Designing a nanobody against a Flavobacteriales Rieske domain-containing protein

The starting design is a 116-residue nanobody that rests its three binding loops (CDRs) and part of its framework on strands and loops of a Rieske domain-containing protein from a Flavobacteriales bacterium. All structures and binding outcomes here are computed predictions, not laboratory measurements.

Target sequence: MPRYLIIPIIICTLSLSECRNNSNEHTIPDVRVNIDIDVNLPQYNNLNFIGGWVYLKGGYNGIIVHRSTVDVLAAYERQAPYLVEEGCRIDVDSNGVTCRDHCSGSEWLLFDGQLVKGPAPYPLKQYRSSFDGVRLSIRN

Starting nanobody: QVQLQESGGGLVQPGGSLRLSCAASGDISGAVLMGWYRQSPGKQRELVATITSGGIAVHVYSVKGRFTISRENAKNAWYLQMNSLKPEDTGVYYCHALFSSGASSWGQGTQVTVSS

Computed backbone of the complex, before any changes:
């Protein structure tokens, strides 16, 4: 019956998650991000220096904020974009320039989120940020 | 308005070496990151190596141990020493500077071809 074979929509309804589940196990699910901080507060003092960074709660598994230039506070998702269901978080290295996922050994450059070392296949997931010199807003 | 110019590209056999140079036409004291990117045919430009104003060098894994980024502040220049070249290193190599303002400067690119 051609109608029940268009039921690939119904079979695809039963297996819609399978079609999406087969696409990419390294893709981080979108979650709402709506964070505002005042960079003058003492806990954020590191953000007043180029190369400074802090961790924030939020996003899928945390956020790294990095002061990349005078005008740019970059906000990255801390969940590694590799085997996301394993839940491995990215740690900033002691040099303050790279970060890594200790589970996989993947590494990234904090200044622009670019991949330095696999097996992760993607750059860091980056949230939109705006900075007016005092307030940092992070949104997705 | 800093202008960047690459030199040192060319044709080389596998296992050979090249040294790329990037010369800046102006003051680069405001640069926070200097680097090299490459673009293979049909692919996007990809990171090769960077060096911070503080001298911290980062090389992507595929070139680590074979390529070395360095800089010479007195000459407003930085370099990419490329050893043990492989055919997969073929591409157009661009030098790059990221300034404290967030502005970027890019060179025009120099061709590197590794083939027998």

Numbering is sequential along each chain, not by an antibody scheme. In the binder's CDR1, Val32 lies against target Ile50 and Leu33 against target Phe111. In CDR2, Thr52 and Ile56 meet target Val97, while Val58 covers target Thr98, Leu109 and Val116.

In CDR3, Leu98 rests on target Thr69, and the Ser100 backbone hydrogen-bonds to target Thr69 and Val70. Framework Tyr37 hydrogen-bonds to target Asp112, while Tyr61 pairs backbones with target Val116 and leans on target Lys117. Each round mutates the parent, meaning the best binder design so far.

1. Q: What is G54D+S101H predicted to do to binding? A: It enhances predicted binding, and the variant becomes the parent. Position 54 in CDR2 has no lasting target contact before or after, and His101 in CDR3 only grazes target Thr69 and Asp71, as serine does. The contacts do not explain the gain.

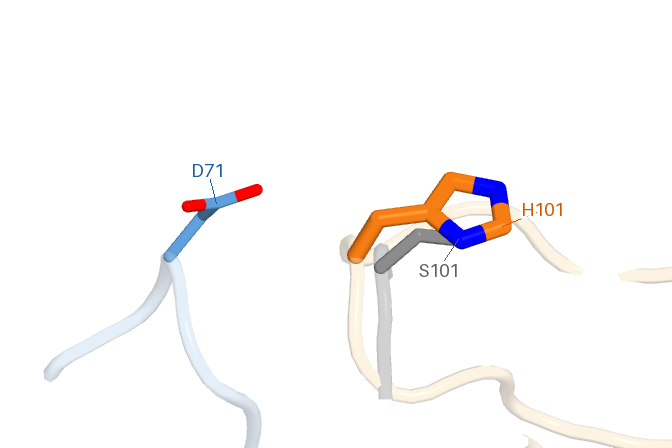
S101H beside target Asp71, with the old side chain gray, the new one orange and the target residue blue. Dashes in these pictures mark polar contacts in a single prediction; the description keeps to bonds found in a majority of the models.

2. Q: Will L33I+I56L let the binder engage the target more strongly? A: No, far less strongly in the prediction, so the parent stays. The variant cannot be placed reliably. Both mutations keep size and hydrophobicity but move a branch point, suggesting that shape matters against target Phe111, Val97 or both.

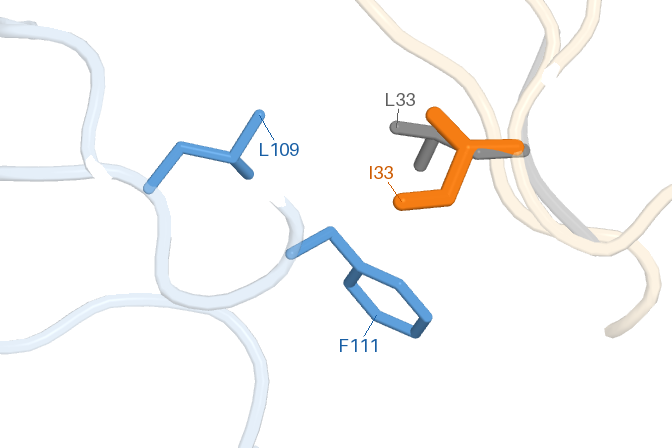
L33I overlaid on the parent's pose, with target Leu109 and Phe111.

3. Q: Is predicted binding preserved, improved or reduced following T50E+L98Q+F99V? A: Greatly reduced, and no dependable pose emerges. In the parent, Thr50 brushes target Leu109, while Leu98 packs against target Thr69 and Phe99 skims it. A charge beside the target's leucine or a polar replacement for Leu98 could be costly, but the effects cannot be separated.

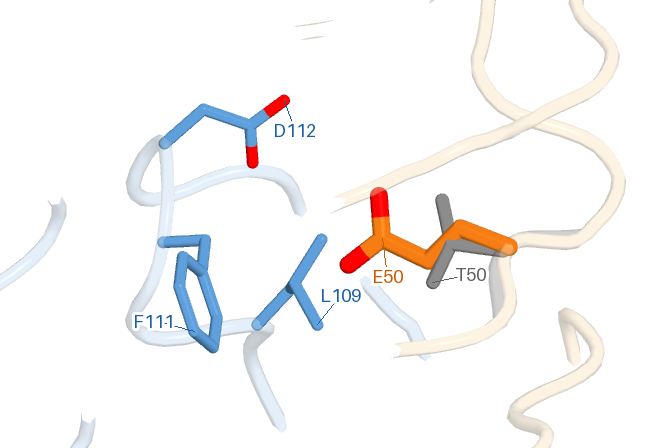
T50E overlaid on the parent's pose, with target Leu109, Phe111 and Asp112.

4. Q: How does S100L+G102S affect modelled binding? A: It enhances it, and both CDR3 mutations carry forward. Leu100 keeps the backbone hydrogen bond to target Val70 and adds packing against target Ile50 and Val70. Ser102 hydrogen-bonds to target Thr69, which glycine hardly reaches. Covering hydrophobic surface and supplying a polar partner may both help.

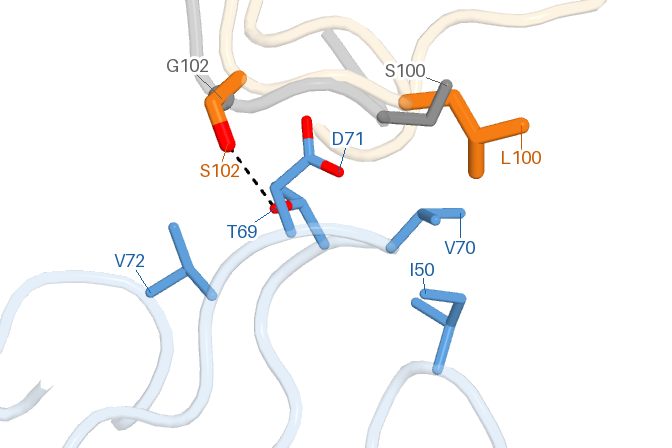
S100L+G102S with target Ile50, Thr69 and Val70.

5. Q: Will V32N+S102R give a stronger hold on the target? A: No, a much weaker one is predicted, with no trustworthy pose. The parent's Val32 lightly touches target Ile50, Ser68 and Phe111, a mostly nonpolar patch that may suit asparagine poorly. Long, charged arginine may also fail to reproduce Ser102's hydrogen bond to target Thr69.

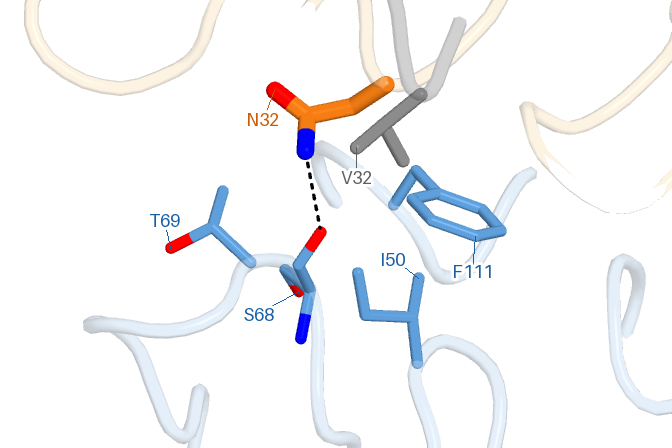
V32N with target Ile50, Ser68, Thr69 and Phe111.

6. Q: Does V32N+L100W preserve, improve or reduce predicted binding? A: It reduces it sharply, leaving the binder's placement uncertain. Tryptophan may be too bulky where Leu100 meets target Ile50 and Val70. V32N also appears in the previous loss, which casts suspicion on it without isolating it.

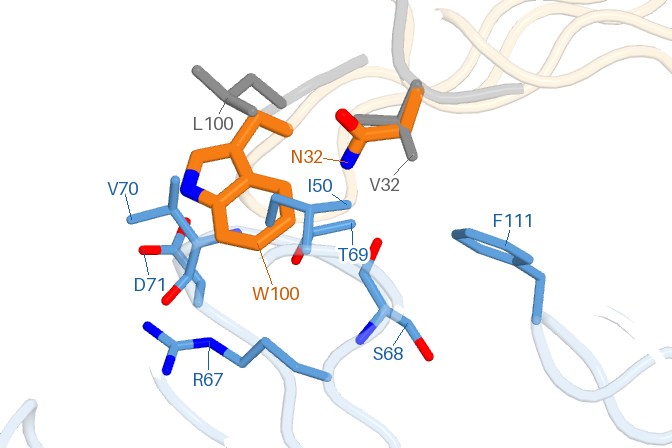
V32N+L100W overlaid on the parent's pose, with target Ile50, Val70 and Phe111.

7. Q: What does L33F+L98F do to computed binding? A: It severely impairs it, and the variant has no convincing pose. The parent's leucines fit against target Phe111 and Thr69, respectively. Larger, rigid rings may crowd either spot despite being hydrophobic too.

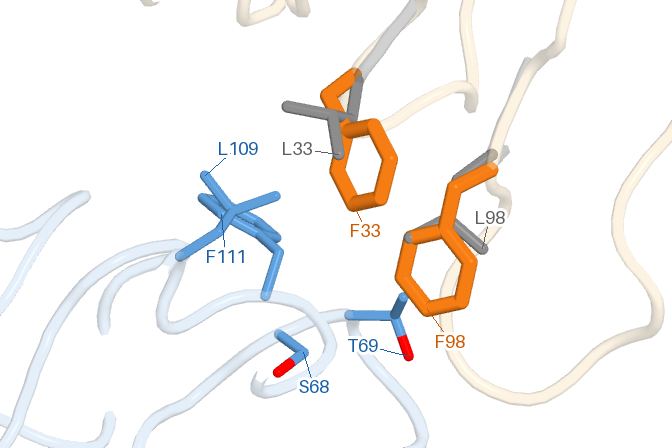
L33F+L98F overlaid on the parent's pose, with target Thr69, Leu109 and Phe111.

8. Q: Will L33F+T52I+I56V make the binder engage more strongly? A: No, far less strongly as modelled, and in a different pose. Phe33 retains contact with target Phe111 and adds target Ile50. However, positions 52 and 56 both lose target Val97, and 56 also loses target Asn95. The added CDR1 packing apparently cannot offset the lost CDR2 contacts.

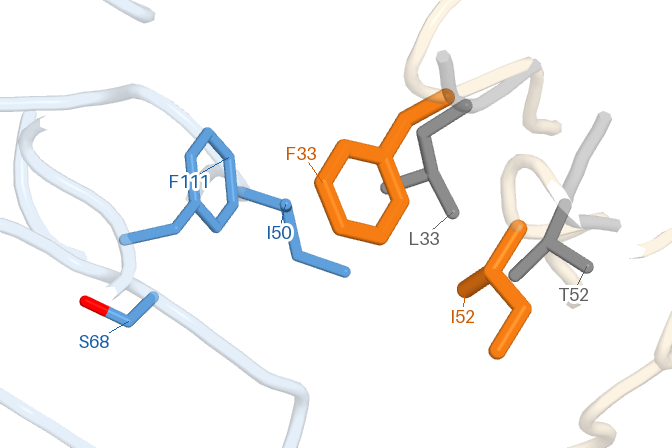
L33F+T52I with target Ile50, Ser68 and Phe111, the parent overlaid on the variant's pose.

9. Q: Is predicted binding preserved, improved or reduced after T52S+V58I+L100T? A: Much reduced, with no reliable placement. Serine removes a methyl group beside target Val97, isoleucine adds bulk at target Thr98 and Val116, and threonine offers less hydrophobic surface to target Ile50 and Val70. Any of these could contribute.

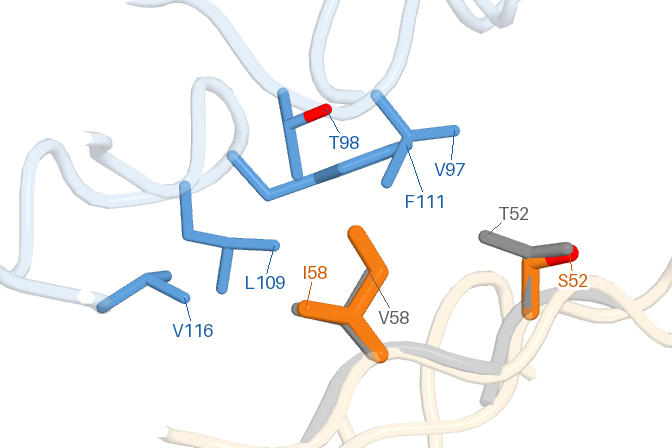
T52S+V58I overlaid on the parent's pose, with target Val97, Thr98 and Val116.

10. Q: What effect is H101L+S102V expected to have on binding? A: It greatly impairs predicted binding, and the pose is unresolved. In the current parent, His101 lies against target Val70 and hydrogen-bonds to target Asp71, while Ser102 bonds to target Thr69. Leucine and valine side chains cannot form hydrogen bonds, a plausible reason for the loss.

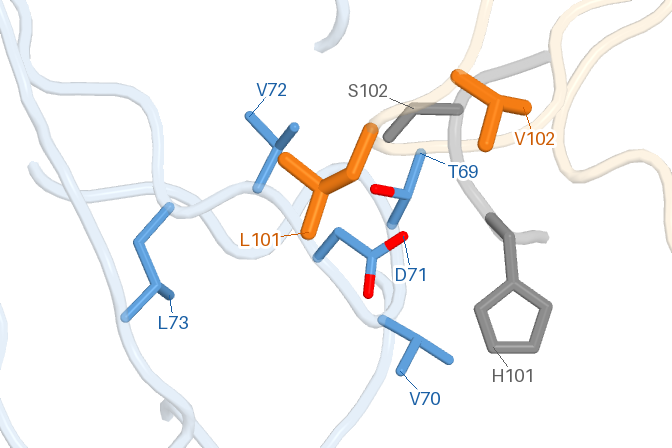
H101L+S102V overlaid on the parent's pose, with target Thr69, Val70 and Asp71.

11. Q: Will L33F+S102G strengthen the interaction? A: No, it is predicted to be far weaker, without a credible pose. Glycine removes the hydroxyl available to target Thr69, and phenylalanine adds bulk beside target Phe111. Phe33 fares badly with different companions, suggesting that leucine fits better.

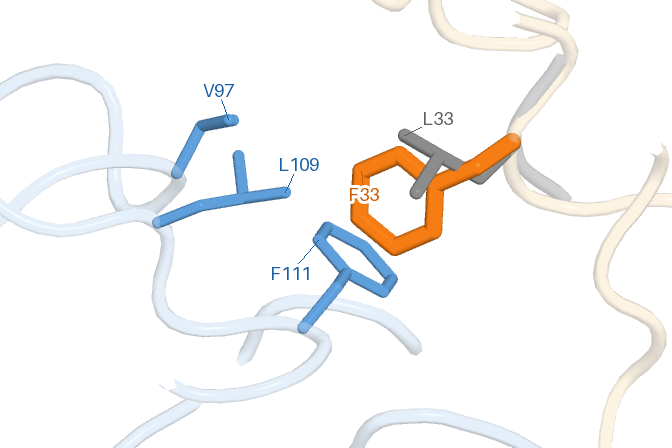
L33F overlaid on the parent's pose, with target Val97, Leu109 and Phe111.

12. Q: Is modelled binding preserved, improved or reduced following L100A+S102G? A: Reduced. Ala100 keeps the backbone bond and packing with target Val70 and adds a backbone bond to target Thr69, but misses target Ile50. Gly102 loses serine's hydrogen bond to target Thr69, and His101 stops packing against target Val70. Backbone bonds seem unable to replace these side-chain contacts.

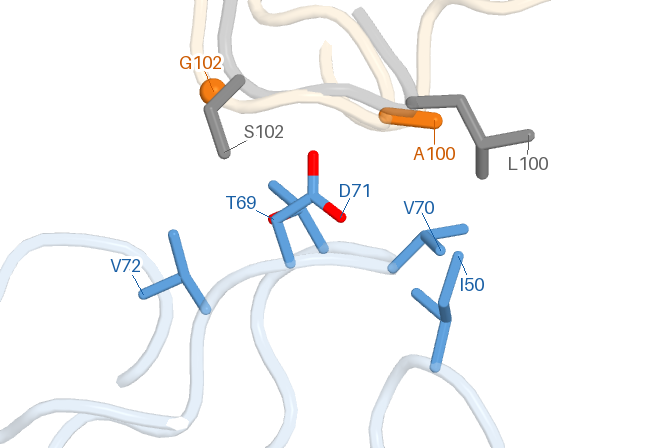
L100A+S102G with target Ile50, Thr69 and Val70.

13. Q: What does D54G+L100A+S102G do to predicted binding? A: It impairs it heavily. The previous round's losses recur, and Ala100 now keeps only its backbone bond to target Val70. D54G is the sole difference between these variants, so Asp54 appears useful, perhaps indirectly, since neither residue there makes steady target contact.

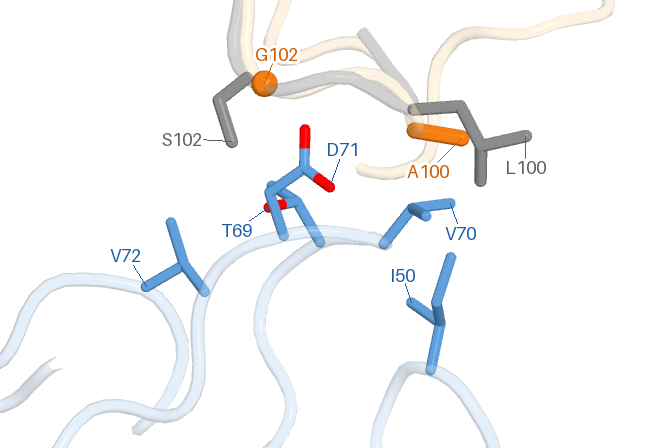
L100A+S102G near target Ile50, Thr69, Val70 and Asp71.

14. Q: Will F99W+A103S+S104N let the binder engage more strongly? A: Yes, more strongly by prediction, and this becomes the parent. Trp99 skims target Thr69 just as phenylalanine does, and positions 103 and 104 still lack lasting contact. Elsewhere, binder Thr50 settles against target Leu109. The CDR3 mutations may subtly adjust the fit, but their own contacts do not explain the gain.

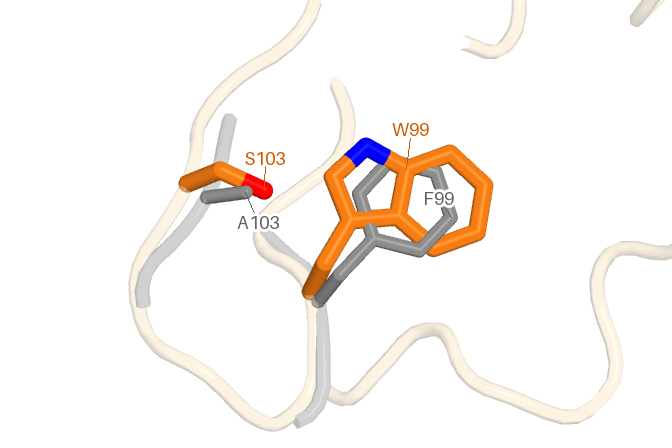
F99W+A103S, with no target residue near enough to draw.

15. Q: Is predicted binding preserved, improved or reduced with V32F+H59L? A: Greatly reduced, so the parent stays. Its Val32 now packs against target Phe111; Phe32 keeps that contact and adds target Ile50, but binder Leu100 loses its packing against target Val70. Position 59 only brushes target Val116 either way. The larger ring may disturb CDR3, though neither mutation is tested alone.

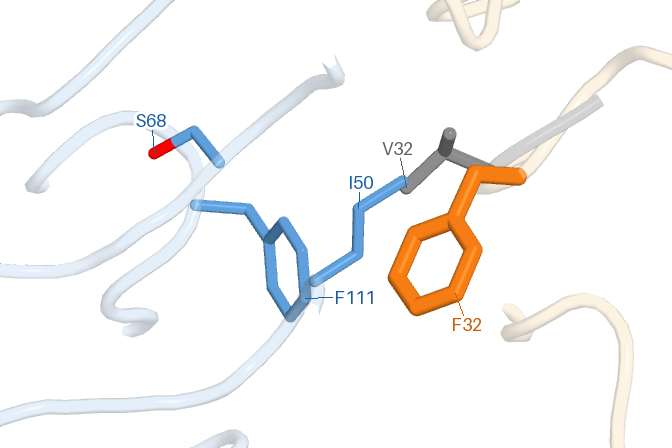
V32F with target Ile50, Ser68 and Phe111.

The best design comes from round 14 and is predicted to bind far better than the start, with a confidently modelled interface. It carries G54D+F99W+S100L+S101H+G102S+A103S+S104N.

Final nanobody: QVQLQESGGGLVQPGGSLRLSCAASGDISGAVLMGWYRQSPGKQRELVATITSDGIAVHVYSVKGRFTISRENAKNAWYLQMNSLKPEDTGVYYCHALWLHSSNSWGQGTQVTVSS

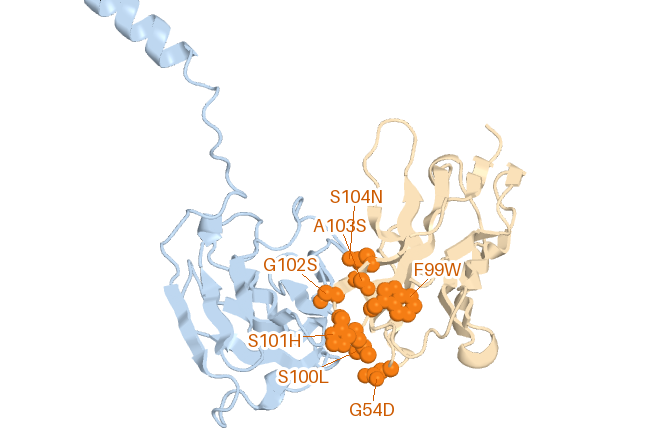
The final complex, with the target pale blue, the binder pale orange and side chains that differ from the start as orange spheres.

The predictions favor a CDR3 that combines packing with hydrogen bonds along target Thr69 to Asp71. That means medium-sized hydrophobic residues at 98 and 100, with Leu98 on target Thr69 and Leu100 both packing and pairing backbones with target Val70. It also means polar partners: His101 for target Asp71 and small Ser102 for target Thr69. Asp54 and the Trp99, Ser103 and Asn104 group are favored despite little direct contact.

Elsewhere, the predictions favor keeping the starting shapes: aliphatic Val32 and Leu33 on target Phe111, Thr50 on target Leu109, Thr52 and Ile56 on target Val97, and Val58 on target Thr98 and Val116. Framework Tyr37 and Tyr61 retain their hydrogen bonds, though no round tests them.

The predictions disfavor aromatic rings at binder positions 32, 33 and 98, polar amides at 32 and 98, negative charge at 50, smaller or much larger residues at 100, and nonpolar replacements at 101 and 102. Even conservative CDR2 swaps accompany large losses. Because these mutations come in combinations, each single-position preference remains an inference.